A phenylalanine sits on a loop of the target, a cupredoxin from Pleosporales fungi, and all three helices of a 64-residue minibinder reach it. Nearby lie a tryptophan on a strand, several prolines and a few aspartates.

Target sequence: MFSSTLVALAALPLAFAQYYPQANATSTYAPSASGTAAPAVQTVTVGLGGLIFTPDTIHAKAGEKIAFEFYPKNHSVVQADFDNPCNPSDNAIFSGFFPTTAPGPNEKTFEITVKDDKPIWLYCAALLPSPHCAQGMVAVINPP

Starting binder: DRDFVPLARLQIRLNKAKAVSPLSEESEKELEKQMEEMMDPNATDEAVEAYRKLLEEMIKKLEQ

Backbone model:
């Protein structure tokens, strides 16, 4: 009765970067292993299961892409300075707001290309039902 | 590997507390100095931990 639903990690490593596991937690995506590979794209979910980014710590090299997928009810991706959280930095990354009906994800995504190895501090600027950033809805790309 | 998301959450809590009870100029300067040391690419673990402790001390003082 206690060991029923754990999904096996049948990870044959095939350029694992951005693949979402299916419900059975194995990679069922057929890899395209020709001599030409697209740049890796990492996917970050925004608001799946709560006021969170998942993952909330992201490592990416210059030239790599990060795609943000949005979940109910309304979320955003905004860049802040570390010492002034919950406020946009000068020339901040800003996705706009993505109101999303259940179950999500929103059909639209927001994508960035990482330019260098410097930290990028992110938060959600949505205010309802209470301010998401004040609830700790934050992430970092390339922490120092 | 250092985990900076909890540190970012402490910074949020500090800024919330500062909106109610401002820090002294001296405390603000100390926070800025230690933040700069912590953000240095060559910062030691000790510098990061010192900043975390300073944040916690300031939050505790302000939230009393």
């Amino acid at each position: 009765m206690f060991s029923s639903t754990l999904v096996a990690l049948a990870a044959l490593p095939l350029a694992f970067a951005q693949y979402y596991p299916q419900a059975n937690a194995t990679s069922t995506y057929a890899p395209s292993a020709s001599g030409t590979a697209a740049p890796a794209v990492q996917t970050v979910t925004v608001g799946l299961g709560g006021l969170i980014f998942t993952p909330d710590t992201i490592h990416a090299k210059a030239g790599e892409k990060i795609a943000f997928e949005f979940y109910p009810k309304n979320h955003s991706v905004v860049q802040a300075d570390f010492d002034n959280p919950c406020n946009p930095s000068d020339n901040a990354i800003f996705s706009g707001f993505f109101p999303t009906t259940a179950p999500g994800p929103n059909e639209k995504t927001f994508e960035i290309t990482v330019k260098d190895d410097k930290p990028i501090w992110l938060y959600c600027a949505a205010l309802l039902p209470s301010p998401h950033c004040a609830q700790g809805m934050v992430a970092v790309i390339n922490p120092p | 590997d250092r985990d900076f998301v909890p540190l970012a959450r402490l910074q949020i809590r500090l800024n919330k507390a500062k909106a109610v009870s401002p820090l002294s100029e001296e405390s603000e300067k100390e926070l800025e100095k230690q933040m700069e040391e912590m953000m240095d690419p060559n910062a030691t673990d000790e510098a990061v931990e010192a900043y975390r402790k300073l944040l916690e001390e300031m939050i505790k003082k302000l939230e009393q």

Every structure and outcome here is a computational prediction, and none comes from an assay.

That phenylalanine is the target's F82, met by binder residues L7, Q11, M35, M38 and Y51. Each design below mutates the parent, meaning the best binder so far, and replaces it only by improving on it.

## Design 1

Where does the I12N variant land relative to the parent?

Far below it in predicted binding. In the parent, I12 on helix 1 rests against the target's P85, C86 and C133. With asparagine there, no reliable bound structure emerges. A polar amide probably makes a poor partner for this nonpolar patch of proline and cysteines.

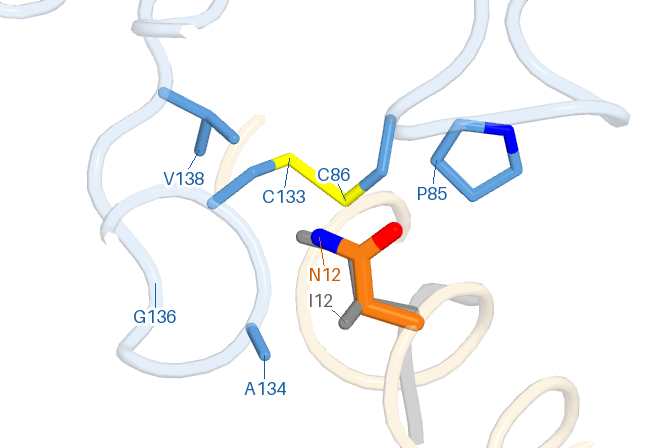
I12N laid onto the parent's pose near target P85, C86 and C133, with the old side chain gray, the new one orange and target residues blue. These views use one predicted model apiece and draw its polar contacts as dashes; only those that persist from model to model count as bonds in the text.

## Design 2

What is the expected binding outcome of R2P, R9W and Y51P together?

Likely much impaired, with no dependable pose. Loop residue R2 has no steady target contact to lose. R9, however, forms a salt bridge with the target's D56 and a hydrogen bond to its G136 backbone, while Y51 touches its F82. Tryptophan lacks the charge, and proline may disrupt helix 3, so either could be responsible.

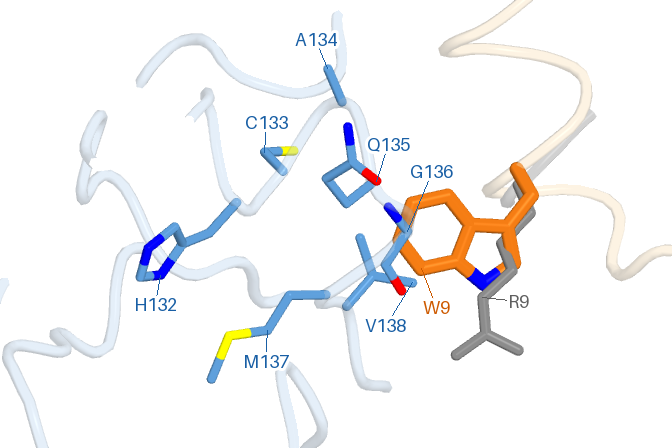
R9W laid onto the parent's pose beside target G136, M137 and V138.

## Design 3

Following A8F, M39L and A43P, how does the binder compare with the parent?

It is predicted to bind far better and becomes the new parent. On helix 1, A8 only grazes the target, whereas F8 lies against its F82, P85, W121 and V138, plausibly filling a hydrophobic gap. On helix 2, M39L trades target W121 and P144 for F82, and loop residue P43 picks up P144. The gain belongs to the three mutations jointly.

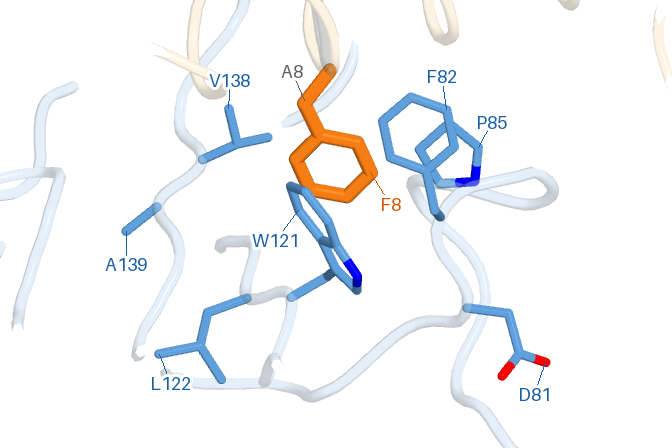
A8F among target F82, P85, W121 and V138.

## Design 4

Where does a variant with D1G, V5N and Q11F land?

Far below the parent in predicted binding, without a convincing placement on the target. In the parent, D1 makes no steady contact, V5 touches the target's D56, and Q11 lies along its F82, D83 and P85. Asparagine could weaken helix 1 and phenylalanine could crowd the target loop, but these effects cannot be separated.

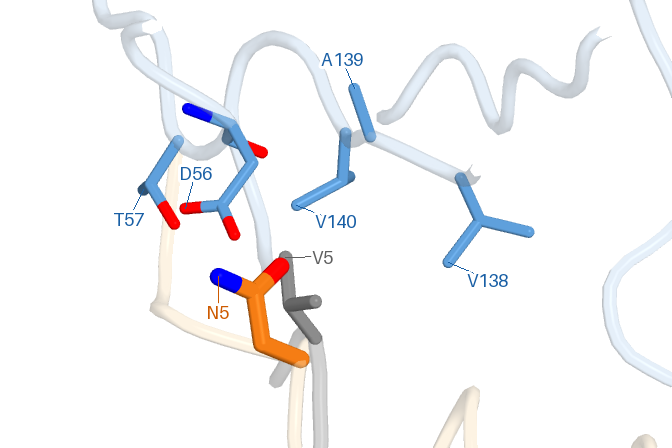
V5N laid onto the parent's pose near target D56, V138 and V140.

## Design 5

What is R13H expected to do to binding?

It likely improves it, and the mutation is carried forward. Neither arginine nor histidine at this helix 1 position touches the target steadily, so the contacts do not explain the gain.

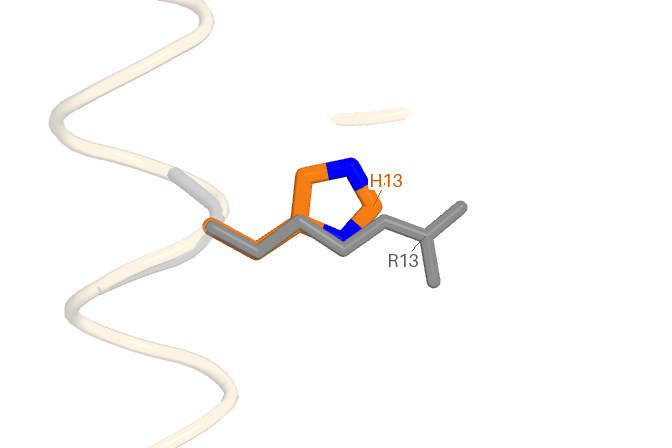
R13H, with no target residue near enough to be drawn.

## Design 6

After F8Y, how does the binder compare with the parent?

It is predicted to bind worse. Y8 meets the same target residues as F8: F82, P85, W121 and V138. Elsewhere, binder N15 gains contact with target P85, while I12 loses target C133. The added hydroxyl probably fits poorly in these nonpolar surroundings and may nudge the helix.

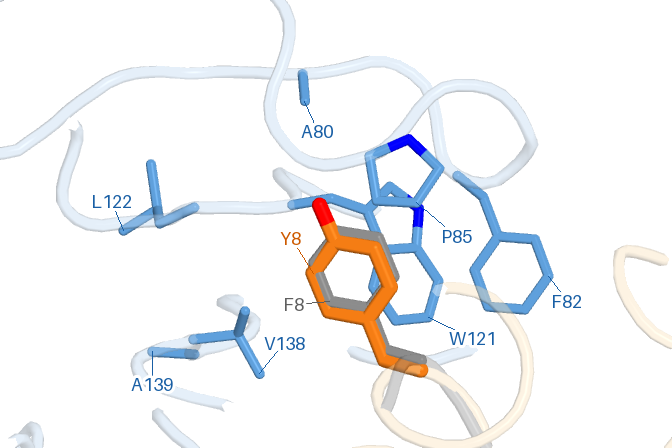
F8Y amid target F82, P85, W121 and V138.

## Design 7

Where does the combination of F4W, V5M and R9I fall?

Far below the parent in predicted binding. W4 keeps F4's contacts with target W121, P143 and P144, adding F82 and a hydrogen bond to the P144 backbone. M5 reaches beyond target D56 to V138, A139 and V140. But I9 gives up arginine's salt bridge and hydrogen bond, while binder Q11 and P43 lose target F82 and P144, respectively. The new packing apparently cannot offset these losses, though no single mutation can be blamed.

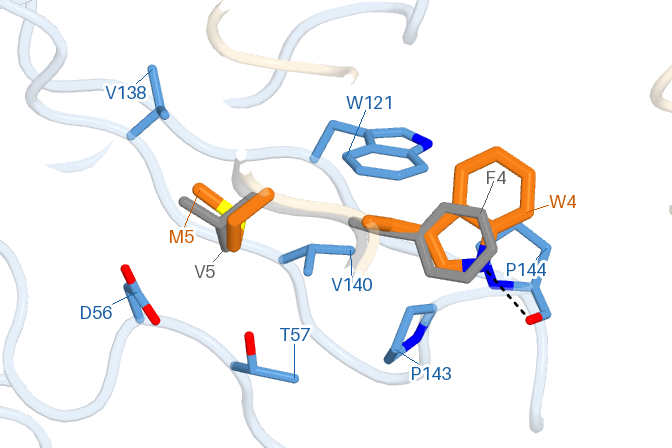
V5M and F4W near target D56, W121, V138 and P144.

## Design 8

What binding outcome is expected from R9Y, M38V and D40F?

Likely a large impairment, and the binder shifts on the target. Y9 leaves the target's D56 and G136 for W121, and the shorter V38 loses its F82. Loop position 40, which only brushes target P144 in the parent, now meets C86 and N87. Removing the salt bridge and some packing together may unseat the original arrangement.

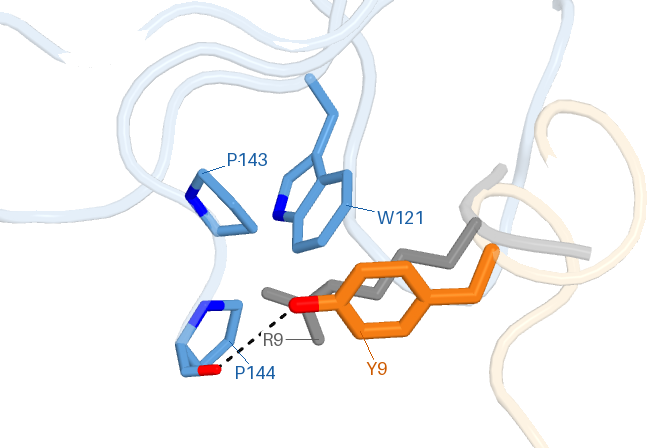
R9Y near target W121, P143 and P144, with the parent laid onto the new pose.

## Design 9

With I12L, how does the binder compare with the parent?

It is predicted to bind comparably, so I12 stays. Leucine retains the target's P85, C86 and C133 and adds A134, while binder V5 gains target A139. Set beside I12N, this suggests that the patch needs a hydrophobic side chain but tolerates different branching.

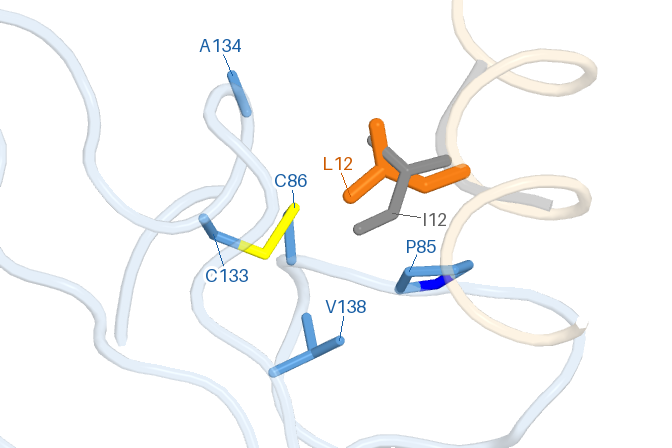
I12L against target P85, C86, C133 and A134.

## Design 10

Where does I12P land relative to the parent?

Far below it in predicted binding, and no trustworthy complex is found. Proline is shorter than the isoleucine that covers target P85, C86 and C133, and it cannot donate a backbone hydrogen bond. It probably distorts helix 1, so being nonpolar is not enough here.

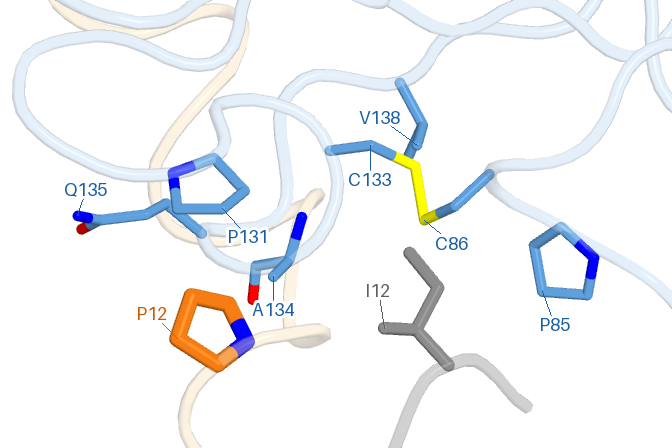
I12P laid onto the parent's pose by target P85, C86 and C133.

## Design 11

What is the expected effect of Y51A on binding?

Likely a severe loss, with the binder's placement left uncertain. Y51 reaches from helix 3 to the target's F82, and alanine removes its ring. That ring may both enclose F82 and support the binder's own fold. Its loss could also contribute to the outcome of design 2.

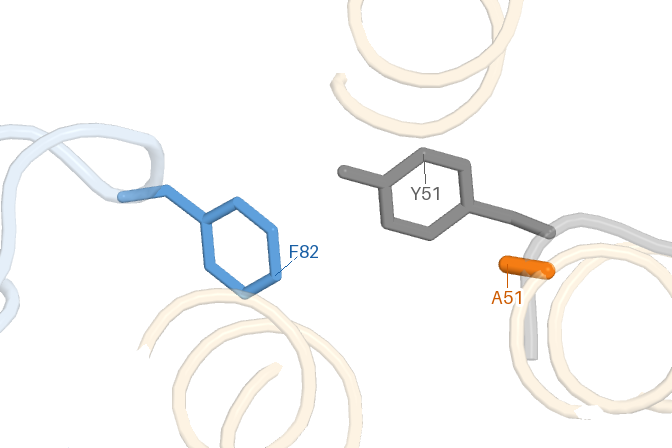
Y51A laid onto the parent's pose next to target F82.

## Design 12

Following M35R, how does the binder compare with the parent?

It is predicted to bind better and takes over as parent. M35 on helix 2 lies against the target's F82 and D83. R35 keeps both contacts and adds a salt bridge to D83. Arginine seems suited to this boundary, offering a long chain to the ring and a positive charge to the acid.

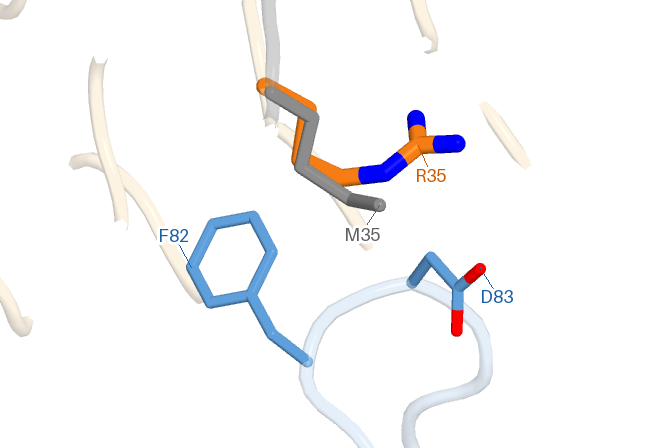
M35R beside target F82 and D83.

## Design 13

Where does the F4N variant fall against the parent?

Far below it in predicted binding. F4, early in helix 1, covers the target's W121, P143 and P144, while N4 loses P144. Binder I12 also loses target C133, although R2 gains a hydrogen bond to the target's P144 backbone and R9 reaches its V138. A small amide probably cannot replace a ring against tryptophan and prolines.

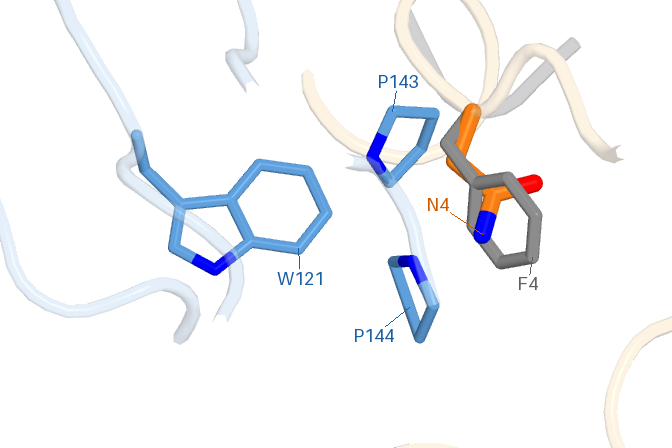
F4N facing target W121, P143 and P144.

## Design 14

What outcome is expected for binding with Q11W?

Likely a large impairment. W11 touches target F82, D83 and P85, just as Q11 does, and binder I12 even gains target A134. The contacts do not account for the drop, though a bulky, rigid ring may suit this partly polar loop less than a flexible glutamine.

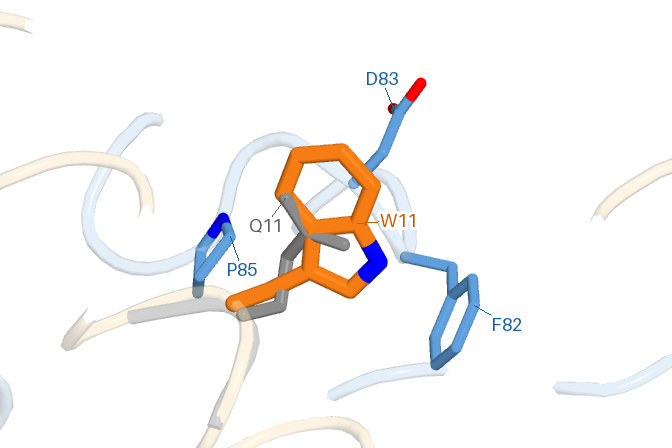
Q11W alongside target F82, D83 and P85.

## Design 15

After F4L, Q11A and K16Y, how does the binder compare with the parent?

It is predicted to bind far worse, and no credible pose results. Leucine removes the ring facing target W121, and alanine cuts away most of the side chain along target F82, D83 and P85. K16 only skims target A134 in the parent. Lost packing is a plausible cause, but each mutation's share is unknown.

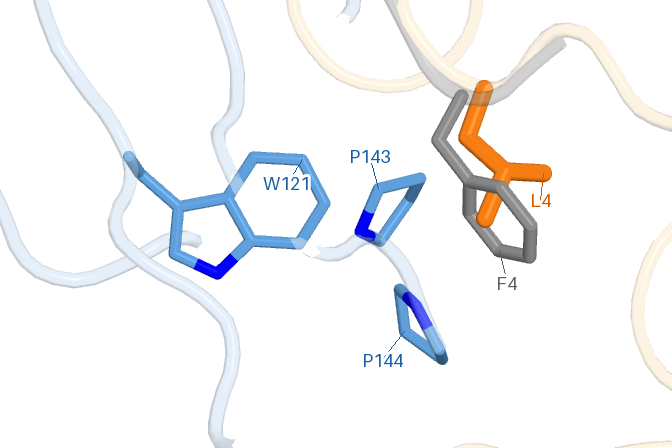
F4L laid onto the parent's pose near target W121, P143 and P144.

## Design 16

Where does a variant carrying F4K, R9F and Q34M land?

Far below the parent in predicted binding, with no reliable docked structure. K4 brings charge to the position facing the target's W121 and prolines, while F9 removes the charge paired with its D56. Q34 on helix 2 has no steady target contact. Either helix 1 mismatch could explain the result.

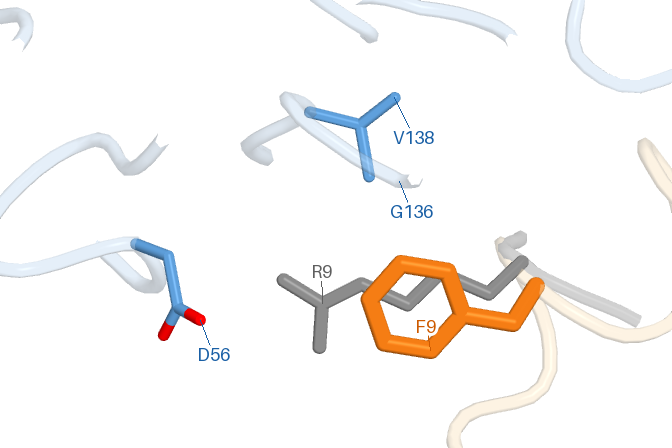
R9F laid onto the parent's pose near target D56, G136 and V138.

## Design 17

What is the expected binding outcome of Q11E?

Likely comparable to the parent, which keeps Q11. Glutamate preserves the contacts with target F82, D83 and P85, though binder N15 loses its hydrogen bond to the D83 backbone. Together with Q11W, this suggests that size and shape matter more here than charge.

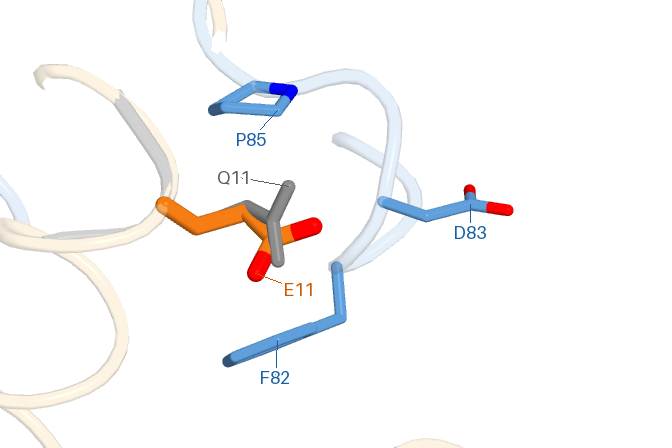
Q11E next to target F82, D83 and P85.

## What the target favors

The best design comes from design 12 and carries A8F, R13H, M35R, M39L and A43P. It is predicted to bind far better than the starting binder, with a confidently modelled interface.

Final binder: DRDFVPLFRLQIHLNKAKAVSPLSEESEKELEKQREEMLDPNPTDEAVEAYRKLLEEMIKKLEQ

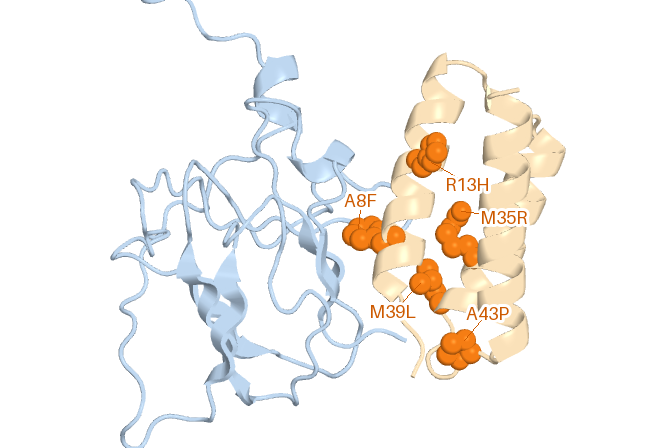
The whole final complex, with the target pale blue, the binder pale orange and side chains that differ from the start as orange spheres.

The predictions favor a largely hydrophobic enclosure for the target's F82, supplied by binder L7, F8, M38, L39 and Y51. Phenylalanine is preferred to tyrosine at position 8, and position 51 appears to need its large side chain. On either side, F4 covers target W121, P143 and P144, and isoleucine or leucine at position 12 covers P85, C86 and C133.

At the edges, the predictions favor arginines facing the target's aspartates: R35 with D83 and R9 with D56. The case for R9 is less direct, since every design replacing it fares far worse but also carries other mutations. Position 11 accepts glutamine or glutamate, and H13 is favored for reasons the contacts do not reveal.

The predictions argue against asparagine at positions 4 and 12, proline at 12, tryptophan at 11 and alanine at 51. They also caution against adding bulk just to touch more of the target, especially at the cost of a salt bridge.